# A minibinder at the strand edge and helices of a bacterial ligase

The target is UDP-N-acetylmuramate–L-alanine ligase from a Bacteroidota bacterium, possibly a single domain of it.

Target sequence: MLYPTRKVTGIFQPHLYTRTRDFAEGFAKALDGLDECILLDIYPARELPIPGVSSAMIAGLMKNKNVTLTSKAELLNLLAGRQQRQNLEVLMTMGAGDIDTMIEPIKILVMRDER

Starting binder: QNAEFFGEVIKLRIRFRNSSGEEKSLRVKVEFVSKDGKKIFLSLKLVDDDPDDEQADFFDQLIMRILERFLKTKDVGAAIRFLEELAEEQ

Computed backbone of the complex, before any changes:
């Protein structure tokens, strides 16, 4: 049976250093299924940084190497480039931190009609 | 009419039990927007303002479960139905 697939781009913001450390392998395995993964910096909330714990740690554990590390501040510029090249089909955002402030700007950017 | 937009915002309260058997819950929001059935934006957000560690842990595990289910099928409706079924198990 043939299942048509769309390109899926996922944007994930890890939440807290301790949780990222503890779930890193689980996240990497789940994110491996994306066609493109965009990882934001860890949202620290009230935690201090933990040496060796970063979004790069998750990326290093991934088998799928189509992963881009970026910041919340650079995210819209990155997506605008993807959009201009028509590389976005399905876009997902996930995270418990301040990535939620980006949901509306991202939606407006990627759903915009081209003129 | 040149483009067709479909949009849906779904707010759910999902209950779970912690390691001591205490029932807890968290509120999630799923936003789904489609343009002409071709371009899809999907967001999953934790709505609770100040989640405790158990709520945040459950949400992170929920993310991994949704990714696994969605990526197997590439079906947004199936992912949303999974969340709705979790909420209905209450």
């Amino acid at each position: 049976m043939l299942y048509p697939t769309r390109k899926v781009t996922g944007i994930f913001q890890p939440h807290l250093y301790t949780r990222t450390r503890d779930f890193a392998e689980g996240f990497a395995k789940a994110l491996d299924g994306l066609d493109e993964c965009i990882l934001l910096d860890i949202y620290p909330a009230r935690e201090l940084p933990i040496p060796g714990v970063s979004s790069a740690m998750i990326a290093g554990l991934m088998k799928n190497k189509n992963v881009t590390l970026t910041s919340k501040a650079e995210l819209l510029n990155l997506l605008a480039g993807r959009q201009q090249r028509q590389n976005l089909e399905v876009l997902m955002t996930m995270g418990a931190g301040d990535i939620d402030t980006m949901i509306e700007p991202i939606k407006i950017l990627v759903m915009r009609d081209e003129r | 009419q040149n483009a067709e937009f479909f949009g849906e915002v779904i707010k759910l309260r999902i209950r779970f039990r912690n390691s001591s058997g205490e029932e807890k819950s968290l509120r999630v929001k799923v936003e789904f927007v489609s343009k002409d059935g071709k371009k899809i934006f999907l967001s999953l957000k934790l709505v609770d303002d100040d989640p405790d560690d158990e709520q945040a842990d459950f949400f992170d595990q929920l993310i991994m479960r949704i990714l696994e289910r969605f990526l197997k099928t590439k079906d947004v409706g199936a992912a949303i139905r999974f969340l709705e079924e979790l909420a209905e198990e209450q």

All structures and binding effects described here are computed predictions, not laboratory measurements.

## The binder's third strand

The first mutant, F41Y/K45R/D53S, leaves predicted affinity about the same. F41, on the binder's third strand, lies against target L91, T93, I103, I106 and K107. Tyrosine keeps this seat, reaches target V110 and hydrogen-bonds to T93. Arginine at 45 preserves the salt bridge to target D100, while position 53, on the binder's first helix, only grazes target R19 either way. The starting design remains the running best.

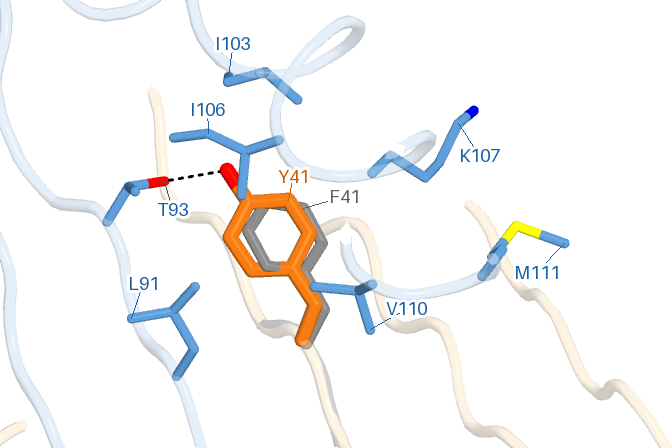
F41Y beside target L91, T93, I103, I106 and K107, with the old side chain gray, the new one orange and target residues blue. Each close-up shows one of several predicted models, with close polar atoms joined by dashes; the text counts only contacts that most of the models share.

L44K/K45D/L71E brings a large predicted loss. Binder positions 42 and 44 lose their backbone hydrogen bonds to target T93, shortening the pairing between the two proteins' strands. D45 faces target D100 with a like charge. On the helix, E71 gives up leucine's contacts with target V8 and L34. Any of these changes could contribute.

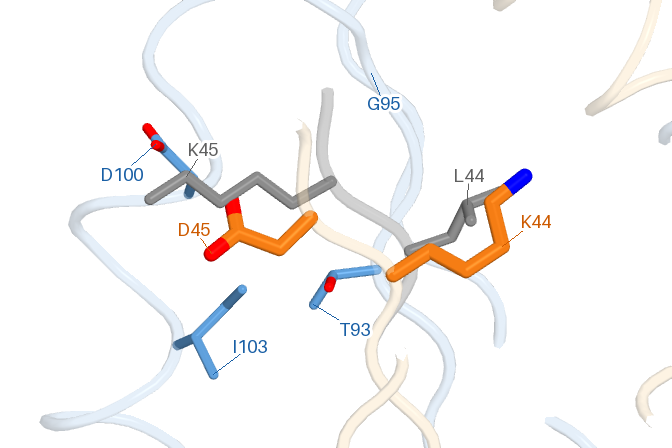
K45D and L44K near target T93, G95, D100 and I103.

K39N/D53F/A56S is disfavored by the calculation. Binder K39 hydrogen-bonds to target Q83 and rests against M111, whereas the shorter asparagine bonds to the backbone of target L88. F53 finds target H15 and A96, and S56 makes a backbone hydrogen bond to R19, but binder D57 loses its salt bridge to that arginine. The new contacts apparently fail to repay the old.

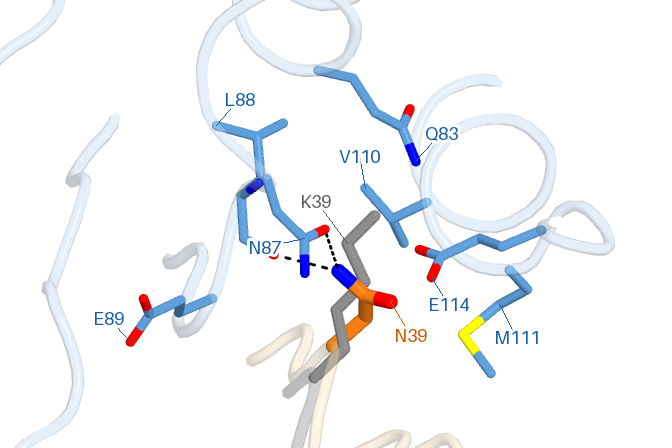
K39N near target Q83, L88, E89 and M111.

## The first helix and the strand beside it

With K38L/L42I/L67E, predicted affinity decreases sharply, although the contacts hardly change. Position 38 keeps its backbone bond to target R6, and I42 still pairs with target L91 and T93. E67 occupies leucine's place among target A30, L31 and M94. Burying a carboxylate in these nonpolar surroundings is the likeliest cost, though the swap is not tested alone.

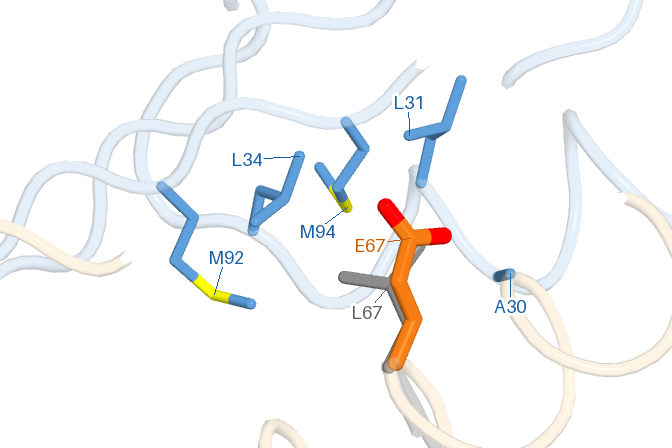
L67E among target A30, L31, L34, M92 and M94.

F5L/K38L/D57W is level with the running best by the score. Tryptophan lies against target R19 and F23, perhaps compensating for the salt bridges that binder D57 and D60 both lose to R19. Position 5 remains peripheral. K38L again keeps its backbone bond, so it is an unlikely cause of the previous loss.

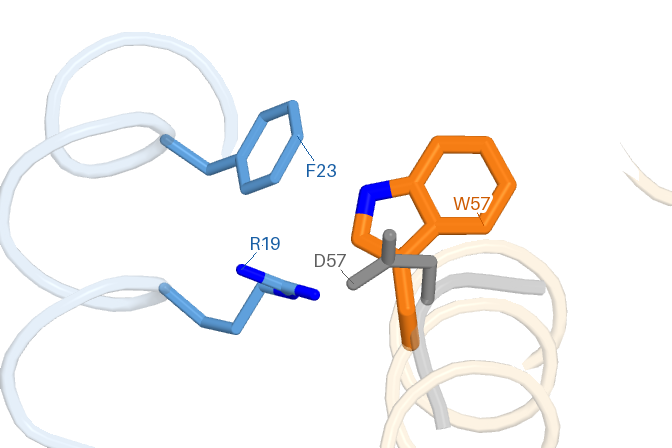
D57W beside target R19 and F23.

F5M/F41W/F70Y is expected to reduce affinity. Binder M5 gains contact with target M111, and W41 touches the same residues as phenylalanine did. Y70 keeps target V8 but leaves V90 and M92, while binder K39 loses target Q83. The bulky indole may shift the fit, but the contacts do not single out a cause.

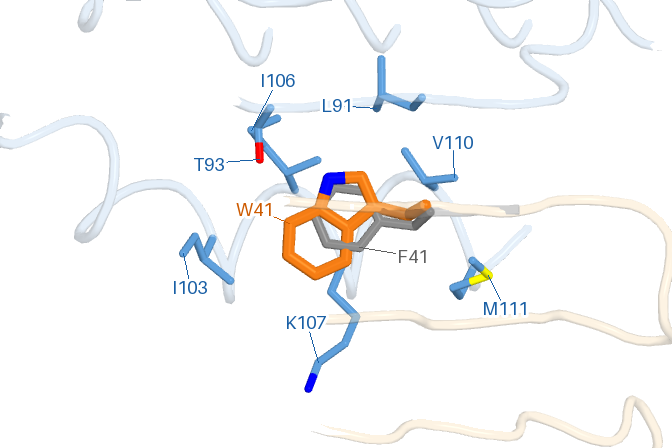
F41W beside target L91, T93, I103, I106 and K107.

## The rim and the helical face

A3E alone produces no clear predicted change. Alanine in this binder loop scarcely reaches target D113, and glutamate puts a like charge near it, probably softened by water. Binder K35 gains a bond to the backbone of target M111, while K39 loses its bond to Q83, which thus appears dispensable.

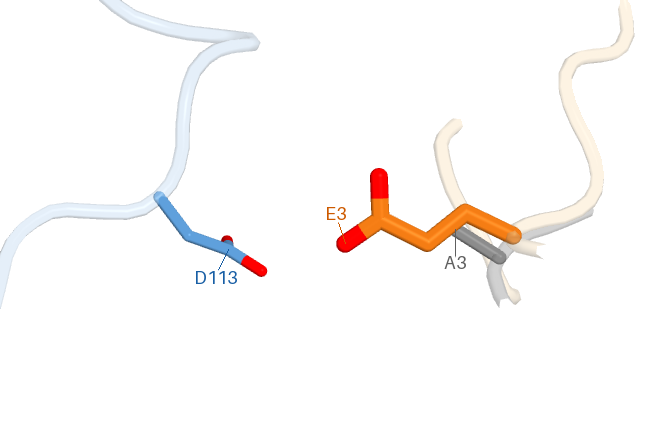
A3E near target D113.

K39A/L46F/M64F is inferior by the score. A39 gives up target Q83 and M111, and binder positions 37, 38 and 40 lose backbone bonds to target R6 and E89, loosening that end of the strand. F46 no longer holds target A96. On the helix, F64 keeps target F27 and A30 but not F23 or G26. Both mutants that shorten K39 fare poorly, though each carries other swaps.

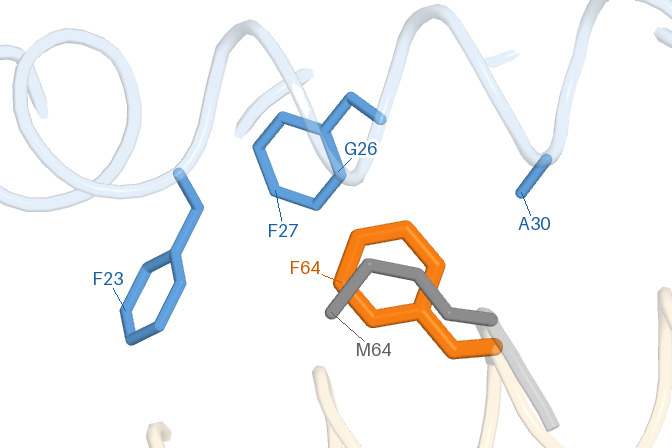
M64F beside target F23, G26, F27 and A30.

For L44Q/D57R/D60L, the calculation shows no real preference. Q44 still bonds to the backbone of target T93. R57 sets a positive charge beside target R19, and L60 leaves R19, F23 and F27 for H15 and G95. Both aspartate salt bridges disappear, suggesting that other contacts can stand in for them.

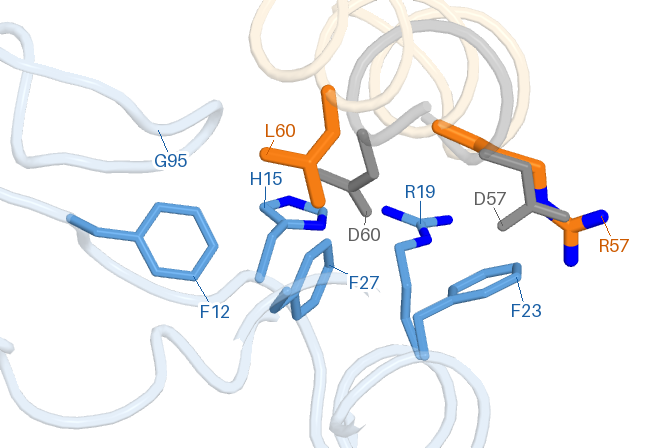
D60L and D57R near target H15, R19, F23, F27 and G95.

Predicted affinity holds steady with L46I. Either aliphatic side chain meets target A96 at the end of the strand. Binder K45 loses its salt bridge to target D100 without evident cost, so that pair seems optional too.

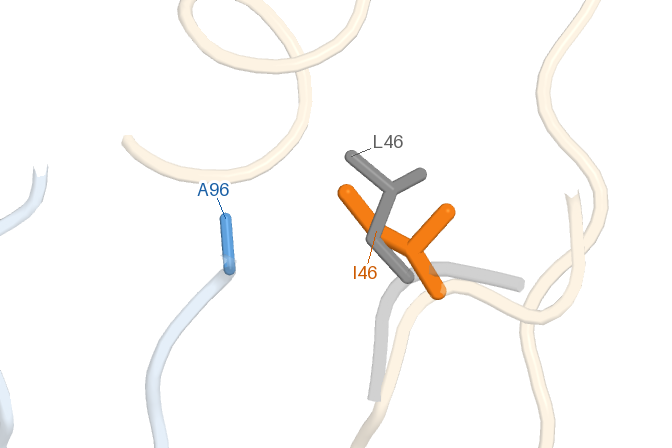
L46I beside target A96.

L42M/A56L/D60N gives a predicted gain and becomes the running best. M42 retains the backbone pairing with target L91 and T93 and the contact with M92. Leucine at 56 settles against target H15, which alanine only brushed. N60 stays against target F23 and F27 but releases R19, which now forms a salt bridge with binder D53. Fuller packing and a neutral amide beside the aromatic rings are plausible reasons, but the credit belongs to the swaps together.

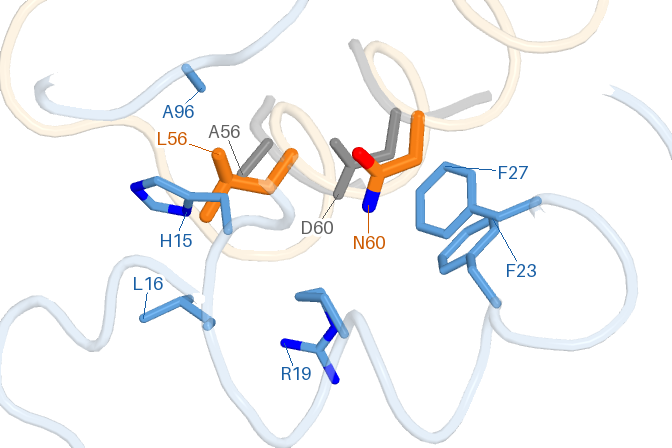
D60N and A56L near target H15, L16, R19, F23 and F27.

## The flanks of the interface

On this new background, A3E is neutral by the score. Alanine has no lasting target contact here. Glutamate touches target D113 and hydrogen-bonds to its backbone, but also approaches its negative side chain, and the effects may cancel.

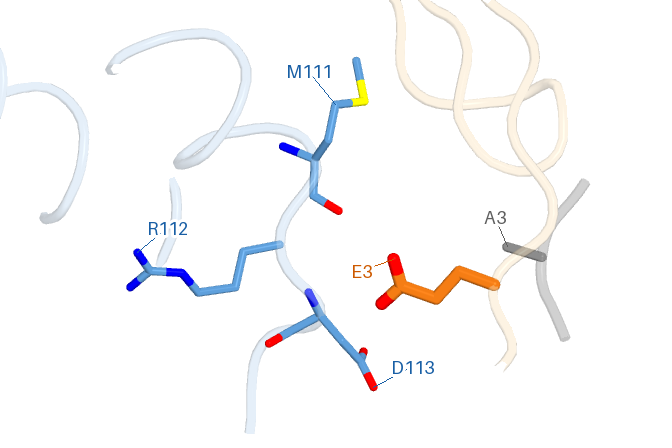
A3E near target M111, R112 and D113.

E31T/V33Y/F70Y is expected to leave affinity essentially unchanged. On the binder's second strand, T31 removes both a salt bridge to target K107 and a like-charge approach to E104. Y33 covers target K107 and M111 as valine did. This time Y70 keeps target V8, V90 and M92, so tyrosine can fit here.

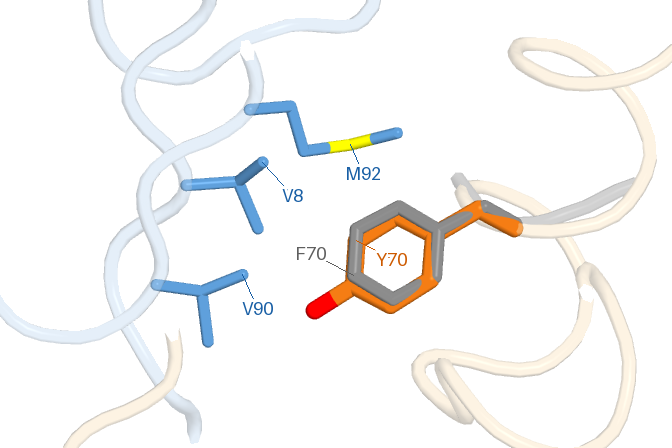
F70Y beside target V8, V90 and M92.

The calculation strongly disfavors E31A/F59E/K74R. A31 loses target K107, but so did threonine without penalty. R74, in the loop after the helix, keeps its contact with target V8 and salt bridge to target D35, and adds a backbone bond to G33. E59 retains target A96 but leaves G95, and nearby binder L56 loses target H15. Replacing an aromatic ring with a charge on this nonpolar spot is the most plausible cause, though not an isolated one.

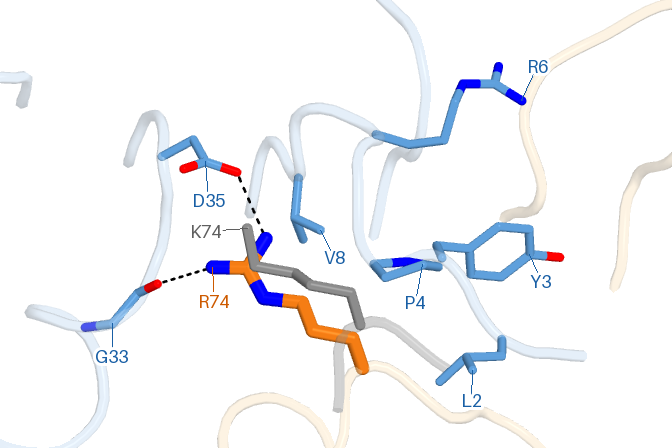
K74R near target Y3, P4, V8, G33 and D35.

## The helix over the target's sheet

With I66F, predicted affinity increases, and the mutant becomes the running best. Isoleucine at this helix position makes no lasting target contact, whereas phenylalanine reaches target M92, taking over that contact from binder F70. Aromatic rings associate well with methionine, which probably explains the gain from this single swap.

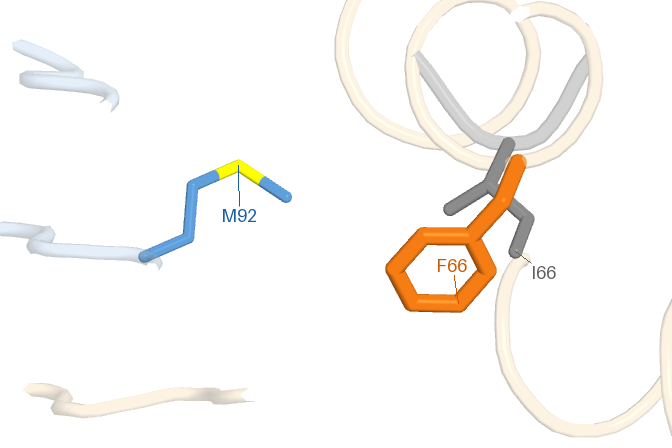
I66F beside target M92.

S43Q/D53T/F66Q results in a predicted loss. Q43 touches target I103 as serine did. T53 stays against target R19 but cannot form a salt bridge. Q66 leaves target M92, which returns to binder F70. The result fits the value of the ring at 66, although the lost ion pair may share responsibility.

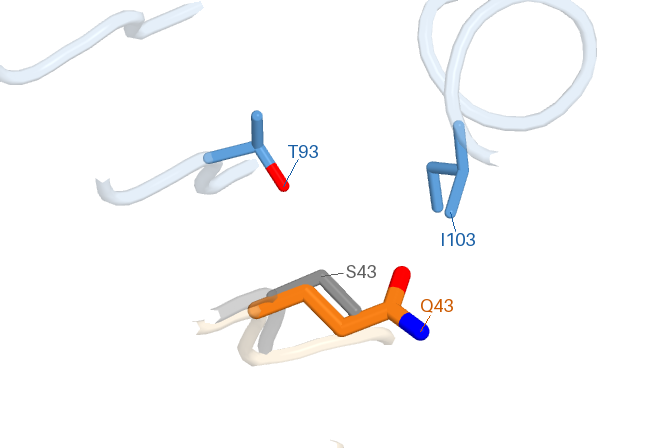
S43Q near target T93 and I103.

A3E/V33N/M64I is neither favored nor disfavored by the calculation. Binder E3 makes no lasting contact, and N33 keeps target K107 but drops M111. I64 holds target G26, F27 and A30 while releasing F23, and binder K39 loses a salt bridge to target E114. These contacts seem expendable, and the swaps are not carried forward.

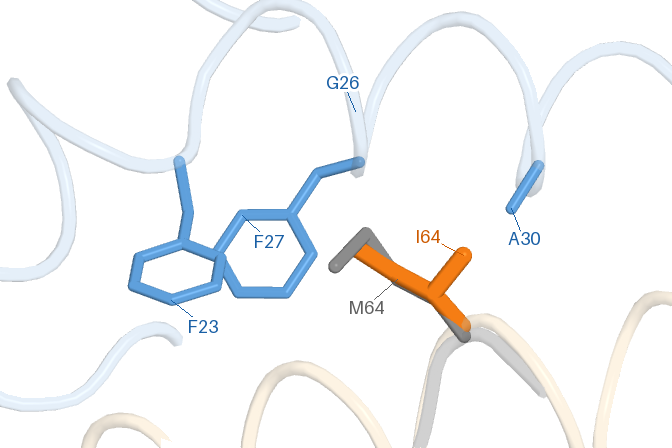
M64I beside target F23, G26, F27 and A30.

## The assembled interface

The best design carries L42M/A56L/D60N/I66F. It is far superior to the start by the score, and its interface is predicted with confidence.

Final binder: QNAEFFGEVIKLRIRFRNSSGEEKSLRVKVEFVSKDGKKIFMSLKLVDDDPDDEQLDFFNQLIMRFLERFLKTKDVGAAIRFLEELAEEQ

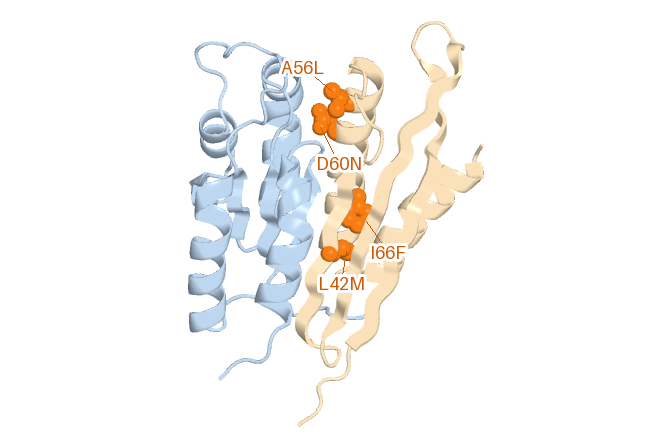
The final complex, with the target pale blue, the binder pale orange and side chains that differ from the start as orange spheres.

The predictions favor a binder that extends the target's sheet and lays a largely nonpolar helix beside it. Binder positions 40, 42 and 44 pair through their backbones with target E89, L91 and T93. Phenylalanine or tyrosine suits position 41, against target I103 and I106. Lysine is the safest choice at 39, and leucine or isoleucine at 46.

Along the helix, the favored pattern is leucine at 56 against target H15 and L16, phenylalanine at 59 over G95 and A96, and asparagine at 60 beside F23 and F27. Methionine or isoleucine fits 64, and an aromatic ring at 66 covers target M92. Binder I63, L67, F70 and L71 complete the nonpolar face, while D53 and D57 complement target R19.

The clearest thing to avoid is charge on that face: every mutant with glutamate at binder 59, 67 or 71 shows a large predicted loss, albeit alongside other swaps. Disrupted strand pairing and an acid at 45 facing target D100 also warrant caution. Binder positions 3, 33 and 38 and individual rim salt bridges are forgiving, and the modelled gains come with closer nonpolar coverage by the helix.